# Editing a nanobody against a cyanobacterial acylphosphatase

The target is an acylphosphatase from the Cyanobacteriota/Melainabacteria group.

Target sequence: MAKAILLIKGRVQGVGYRWSTREKADALGLRGWVRNLKDGSVEACALGDRAVVEALIDWCKEGPAHADVSSVEVSWADSQEAESGSELSAARFEIR

Starting nanobody, numbered sequentially along the chain: QVQLQESGGGLVQSGGSLRLSCAASRNISSFDLVGWYRQAPGNQRELVASILRSGRTYYVDSVKGRFTISRDIAENTVYLQMNSLNPEDTAVYYCKGIIINSDGVSHYWGKGTQVTVSS

All structures and binding outcomes here are computed predictions, with no affinity measurements behind them.

## CDR3 and CDR1

Binder I100, in CDR3, rests against target K24, L28, A55 and W59. How does I100Q compare with the starting design, which is the first reference?

Prediction: The variant binds much more weakly, and no reliable model of the complex emerges. Glutamine brings a polar amide to a largely hydrophobic patch, where it would probably shed water without finding hydrogen-bond partners in return.

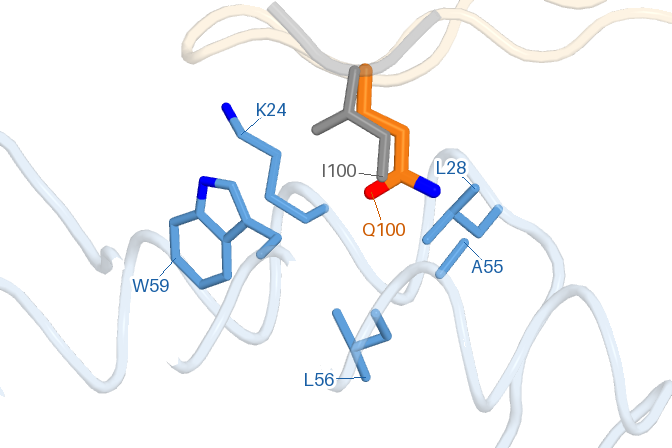
I100Q laid onto the reference pose beside target K24, L28, A55, L56 and W59, with the old side chain gray, the new one orange and target residues blue. Each close-up shows one of several predicted models, with close polar atoms joined by dashes; only those that persist from model to model count as bonds in the text.

Binder D32, in CDR1, has no lasting contact with the target, while N101, in CDR3, makes a backbone hydrogen bond to target K24. What follows from D32T with N101T?

Prediction: This pair is expected to bind more tightly and becomes the reference. T32 meets target A55 and D58, and T101 keeps the backbone bond. Binder Y37, L47 and H107 gain contacts with target D49, A51 and L28, respectively. Meanwhile binder L33 leaves target V52, L52 leaves target A55, and R56 loses its salt bridge to target D58. Removing a negative charge near that aspartate may help, though neither edit is tested alone.

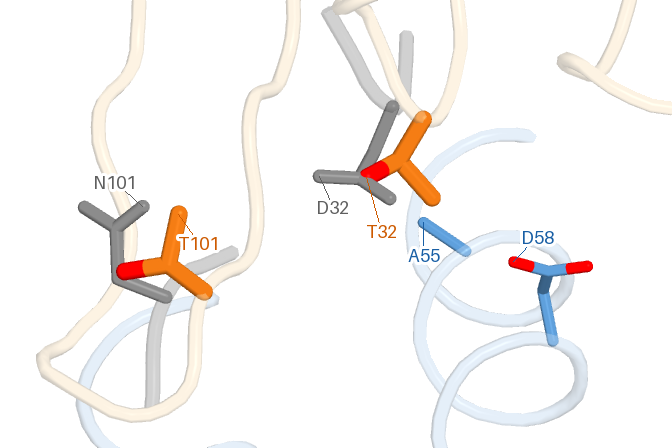
D32T and N101T, with target A55 and D58.

## CDR2 and the neighbouring loops

In CDR2, binder R56 forms a salt bridge with target E54 but lies near the like-charged target R50, which binder Y58 leans against. What happens with R56P and Y58E?

Prediction: Binding is modelled as weaker, so the reference stands. P56 makes no lasting contact. E58 forms a salt bridge with target R50 but also presses against the negative target E54. Binder S54 gains a hydrogen bond to target D58, while T32 loses touch with it. With opposite charges so close together on the target, a charged residue can attract one and repel the other, which may cancel the benefit.

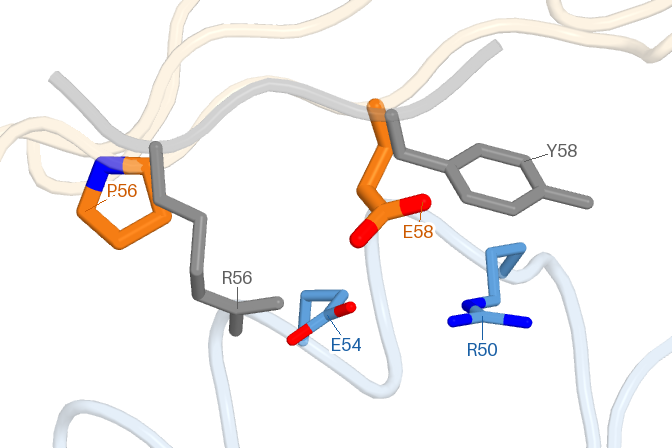
R56P and Y58E, with target R50 and E54.

Binder V105, in CDR3, touches target K24, A27 and L28, and binder R56 pairs with target E54. How does R56L with V105D fare?

Prediction: The variant binds far more weakly and has no dependable pose. Leucine cannot form the salt bridge, and aspartate puts a charge beside nonpolar side chains. Either change could be responsible.

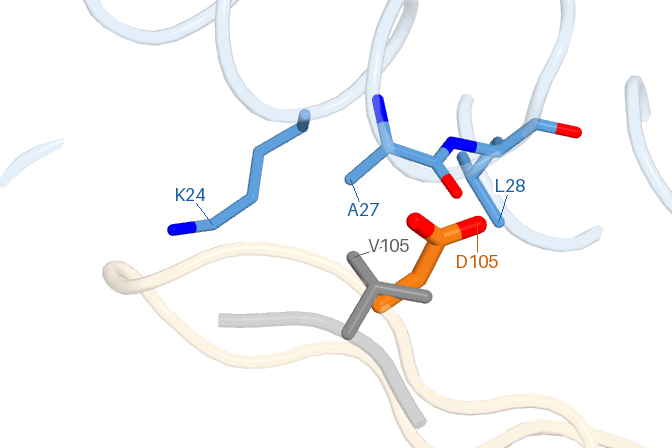
V105D laid onto the reference pose, with target K24, A27 and L28.

What if Y58P replaces the binder ring next to target R50, while V105I enlarges the valine against target K24, A27 and L28?

Prediction: Much weaker binding is expected, with the binder's placement left uncertain. Isoleucine adds only one carbon, whereas proline removes the ring and a backbone hydrogen-bond donor. A distorted CDR2 strand is plausible, but crowding at binder position 105 cannot be excluded.

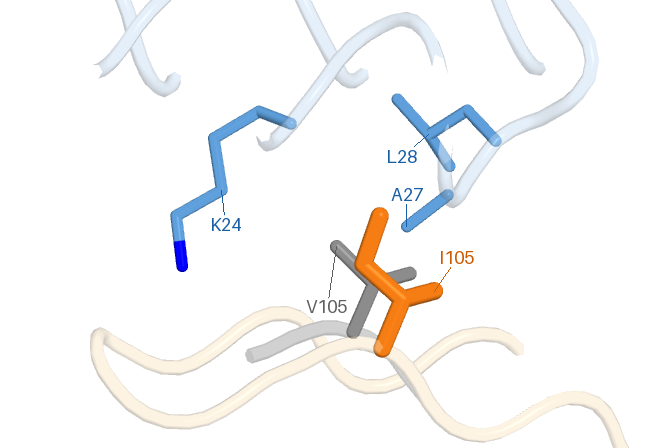
V105I, with target K24, A27 and L28.

R56H changes the binder's partner for target E54, and I100L reshapes its contact with target K24, L28, A55 and W59. What do they do together?

Prediction: They weaken binding sharply, and no convincing complex forms in the model. Histidine is shorter than arginine and mostly neutral. Leucine is hydrophobic like isoleucine but branches differently, so shape may matter here, although the pair cannot establish that.

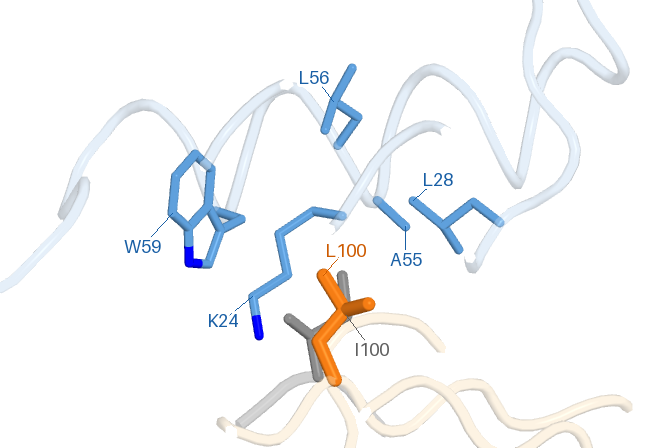
I100L, with target K24, L28, A55, L56 and W59.

Binder L33, in CDR1, sits against target A51, and binder Y58 against target R50. How does the combination of L33F and Y58L compare?

Prediction: It binds much more weakly, without a trustworthy pose. An alanine on a helix lets the binder approach closely, perhaps too closely for a phenyl ring. Leucine also gives up the flat aromatic face that can lie along an arginine.

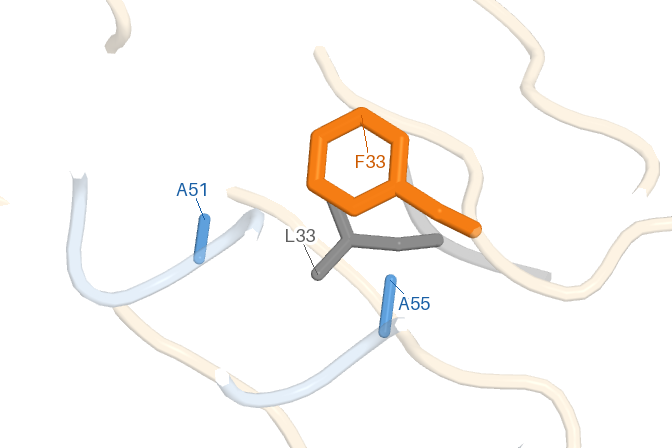
L33F, with target A51 and A55.

In CDR2, binder S50 just grazes target A51, and binder L52 lies against target E54. What comes of S50V with L52R?

Prediction: Binding is computed to be far weaker, and the arrangement of the complex is unresolved. Arginine could in principle pair with target E54 or D58, but target K61 is nearby too. The added bulk of either edit might also obstruct the fit.

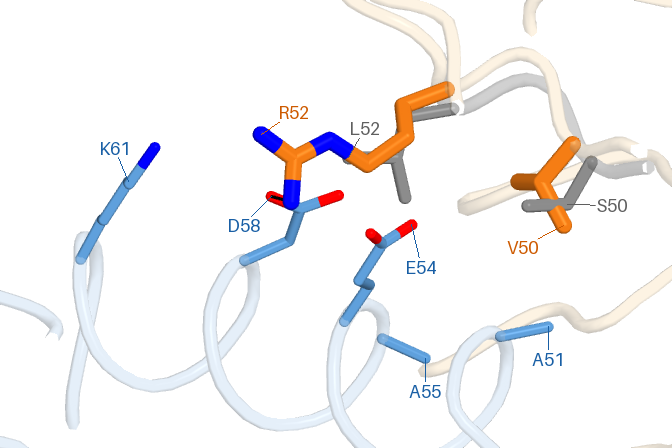
S50V and L52R, with target A51, E54, A55, D58 and K61.

## The flanks of CDR3, with CDR1 and CDR2

Binder I98 contacts target L28, V52 and A55, and binder T101 bonds to target K24 through the backbone. What is the effect of I98V and T101I?

Prediction: This variant binds much more weakly and cannot be placed with confidence. Valine may leave a gap in the hydrophobic contact. Isoleucine could still make a backbone bond, but losing the threonine hydroxyl may alter the loop's shape or hydration.

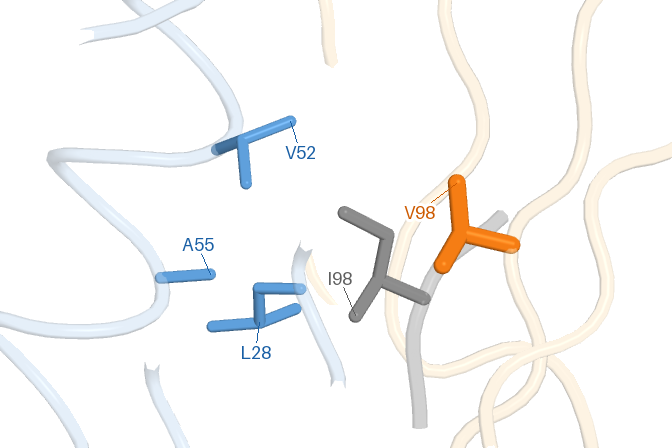
I98V, with target L28, V52 and A55.

Binder H107, in CDR3, hydrogen-bonds to the backbone of target A27 and touches target L28. What does H107F do?

Prediction: Tighter binding is expected, and this variant becomes the reference. F107 stays against target L28 without the hydrogen bond. Binder I98 loses contact with target L28, and V105 with target K24. The gain therefore seems to reflect a better match, with a nonpolar ring covering the leucine at less cost in shed water than histidine.

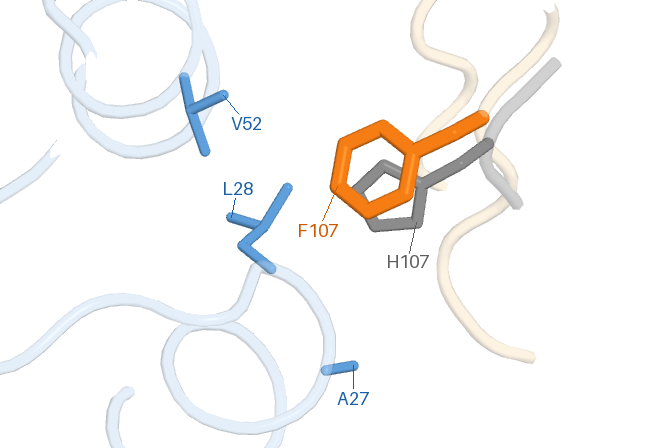
H107F, with target A27, L28 and V52.

Binder V105 now touches target A27 and L28, while binder Y58 remains against target R50. How does Y58F with V105P turn out?

Prediction: The pair binds far more weakly, and the modelling settles on no clear pose. Phenylalanine removes only a hydroxyl, whereas proline restricts the backbone and could bend CDR3 away from the helix. The two effects cannot be separated.

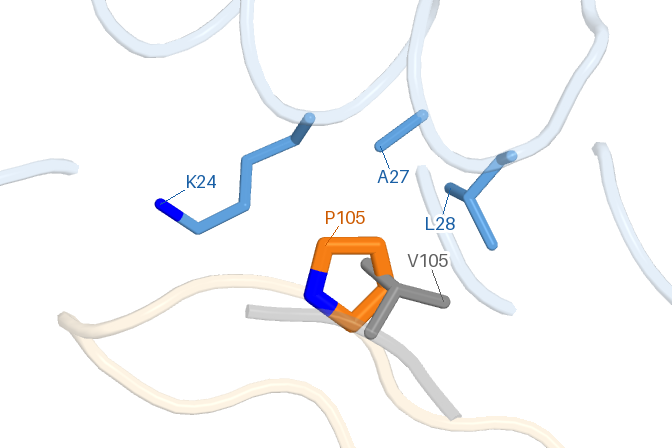
V105P, with target K24, A27 and L28.

Binder T32 lies against target A55 and D58, and binder F107 against target L28. What happens when T32F and F107Y enlarge both?

Prediction: Binding becomes much weaker, with no reliable pose to inspect. A ring may not fit where the small threonine meets the helix, and tyrosine adds a polar group beside a hydrophobic contact.

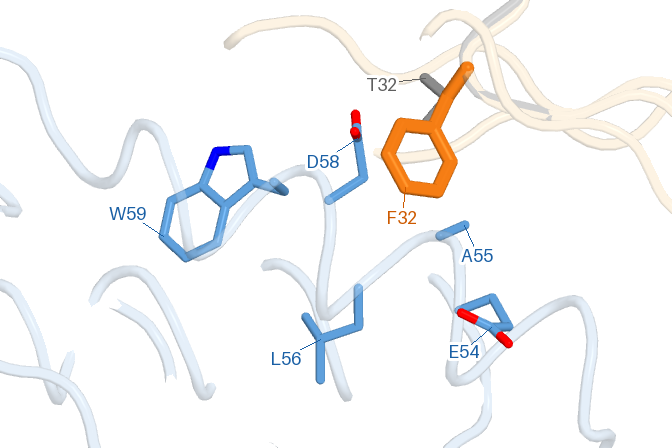
T32F laid onto the reference pose, with target E54, A55, L56, D58 and W59.

Binder L52 contacts target E54, and binder Y58 contacts target R50. Where do L52I and Y58H leave the design?

Prediction: The variant is expected to bind more weakly. I52 only brushes target E54 and D58, while H58 stays against target R50. Looser packing from the differently branched isoleucine could explain this, as could the smaller ring of histidine.

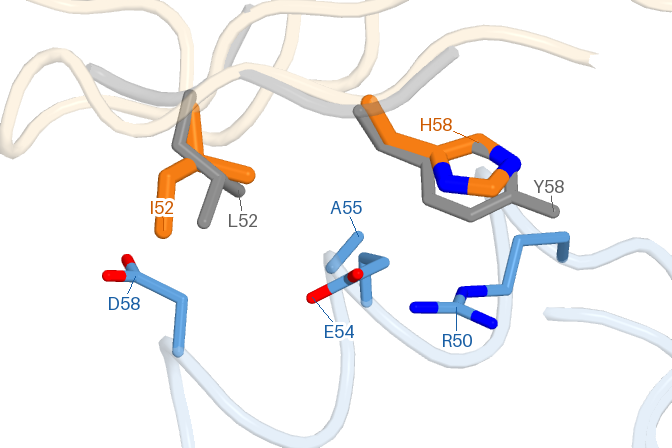
L52I and Y58H, with target R50, E54, A55 and D58.

What does F107Y do by itself to the binder ring resting on target L28?

Prediction: This single edit makes binding much weaker. Y107 keeps the contact and even adds a hydrogen bond to the backbone of target L28, so the contacts do not explain the size of the drop. Both histidine and tyrosine bond to the target backbone here, and both fare worse than phenylalanine, suggesting a preference for a wholly nonpolar ring. This edit could also suffice to explain the earlier result with T32F.

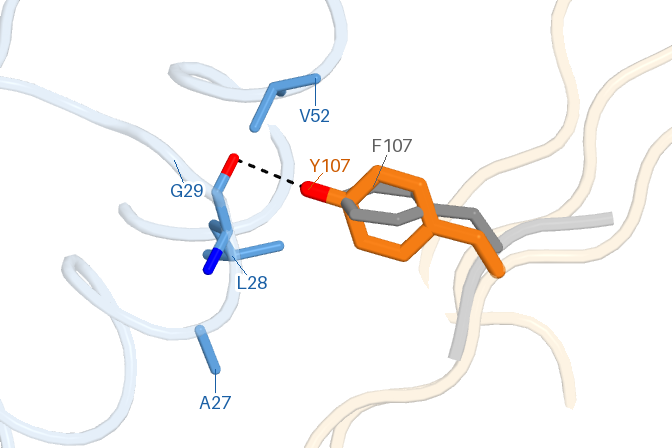
F107Y, with target A27, L28, G29 and V52.

And what of L33Y alone, at the binder leucine facing target A51?

Prediction: Far weaker binding is computed, and no pose is convincing. Together with the variant containing L33F, this suggests too little room for an aromatic ring against the helix.

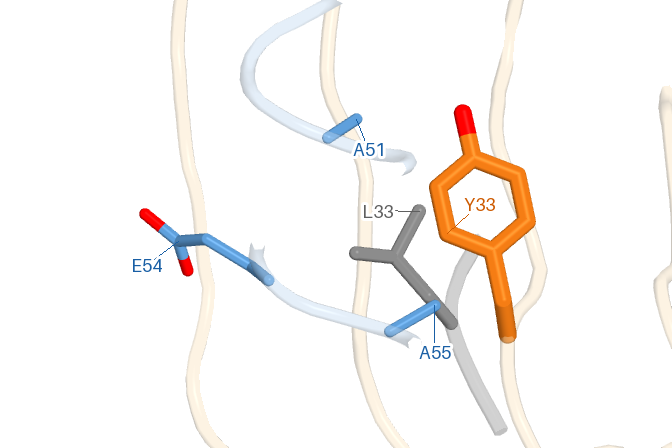
L33Y, with target A51, E54 and A55.

## Around the tip of CDR3

Binder G104 skims target K24, and binder V105 meets target A27 and L28. How do G104R and V105R fare together?

Prediction: They bind much more weakly than the reference, leaving the complex poorly defined. Two positive side chains near target K24 may be repelled, and the compact hydrophobic contact of valine is given up.

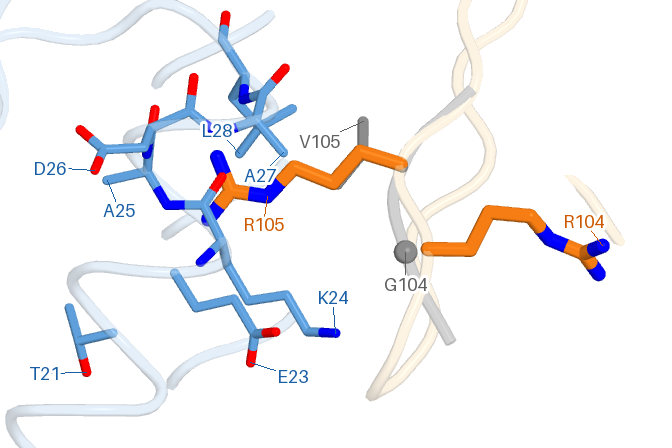
G104R and V105R laid onto the reference pose, with target residues including E23, K24, A27 and L28.

Binder V34, in CDR1, has no persistent target contact, and binder T101 makes its backbone bond to target K24. What changes with V34I and T101S?

Prediction: Binding stays about the same, and the edits are not carried forward. I34 remains out of contact, and S101 keeps the backbone bond, though binder S102 loses its own to target K24. Position 101 appears to tolerate small polar side chains, consistent with a contact made through the backbone.

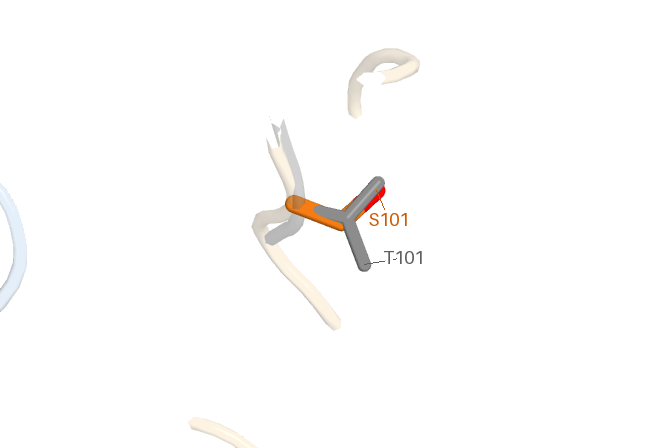
T101S, with no target residue close enough to be drawn.

What does G104Q do at the binder glycine that lightly touches target K24?

Prediction: Binding is essentially unchanged, so the reference is kept. Q104 makes the same glancing contact and probably points toward solvent. Glycine is thus not required here, which suggests that the trouble with the arginine pair lies in charge or in replacing V105.

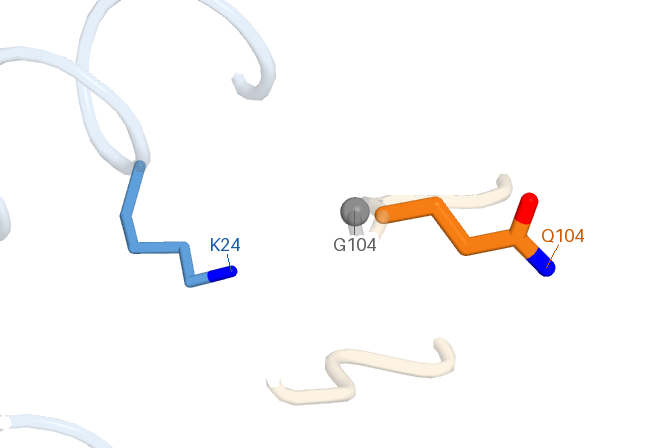
G104Q, with target K24.

## The whole interface

The best design carries D32T, N101T and H107F, and is predicted to bind much more tightly than the starting nanobody, in a confidently modelled pose.

Final sequence: QVQLQESGGGLVQSGGSLRLSCAASRNISSFTLVGWYRQAPGNQRELVASILRSGRTYYVDSVKGRFTISRDIAENTVYLQMNSLNPEDTAVYYCKGIIITSDGVSFYWGKGTQVTVSS

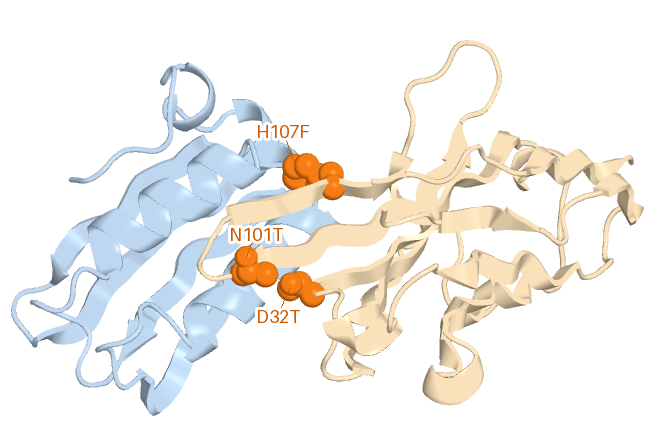
The final complex, with the target pale blue, the binder pale orange and the side chains that differ from the start as orange spheres.

The predictions favor close hydrophobic packing across the target's helices. Binder I100 covers target K24, L28, A55 and W59, I98 meets target V52 and A55, and V105 and F107 lie against target L28. Leucine suits binder position 33, opposite target A51. Single edits give the firmest guidance: isoleucine over glutamine at 100, leucine over tyrosine at 33, and phenylalanine over histidine or tyrosine at 107.

Around this core, the favored design has small polar residues at binder positions 32 and 101, with T101 and S102 bonding to target K24 through the backbone. Binder L52 and Y58 rest against target E54 and R50, and R53 forms a salt bridge with target D58. Framework residues Y37 and L47 extend the interface over target D49, R50 and A51. Every variant altering binder L52, R56, Y58, I98 or V105 is predicted to bind more weakly, but each has a second edit, so the case for keeping these residues is less certain.

The predictions argue against polar groups in the hydrophobic patch, aromatic bulk opposite target A51 and, more tentatively, prolines or new charges at contact positions. On this surface, a well-fitting nonpolar side chain appears to be worth more than an added hydrogen bond.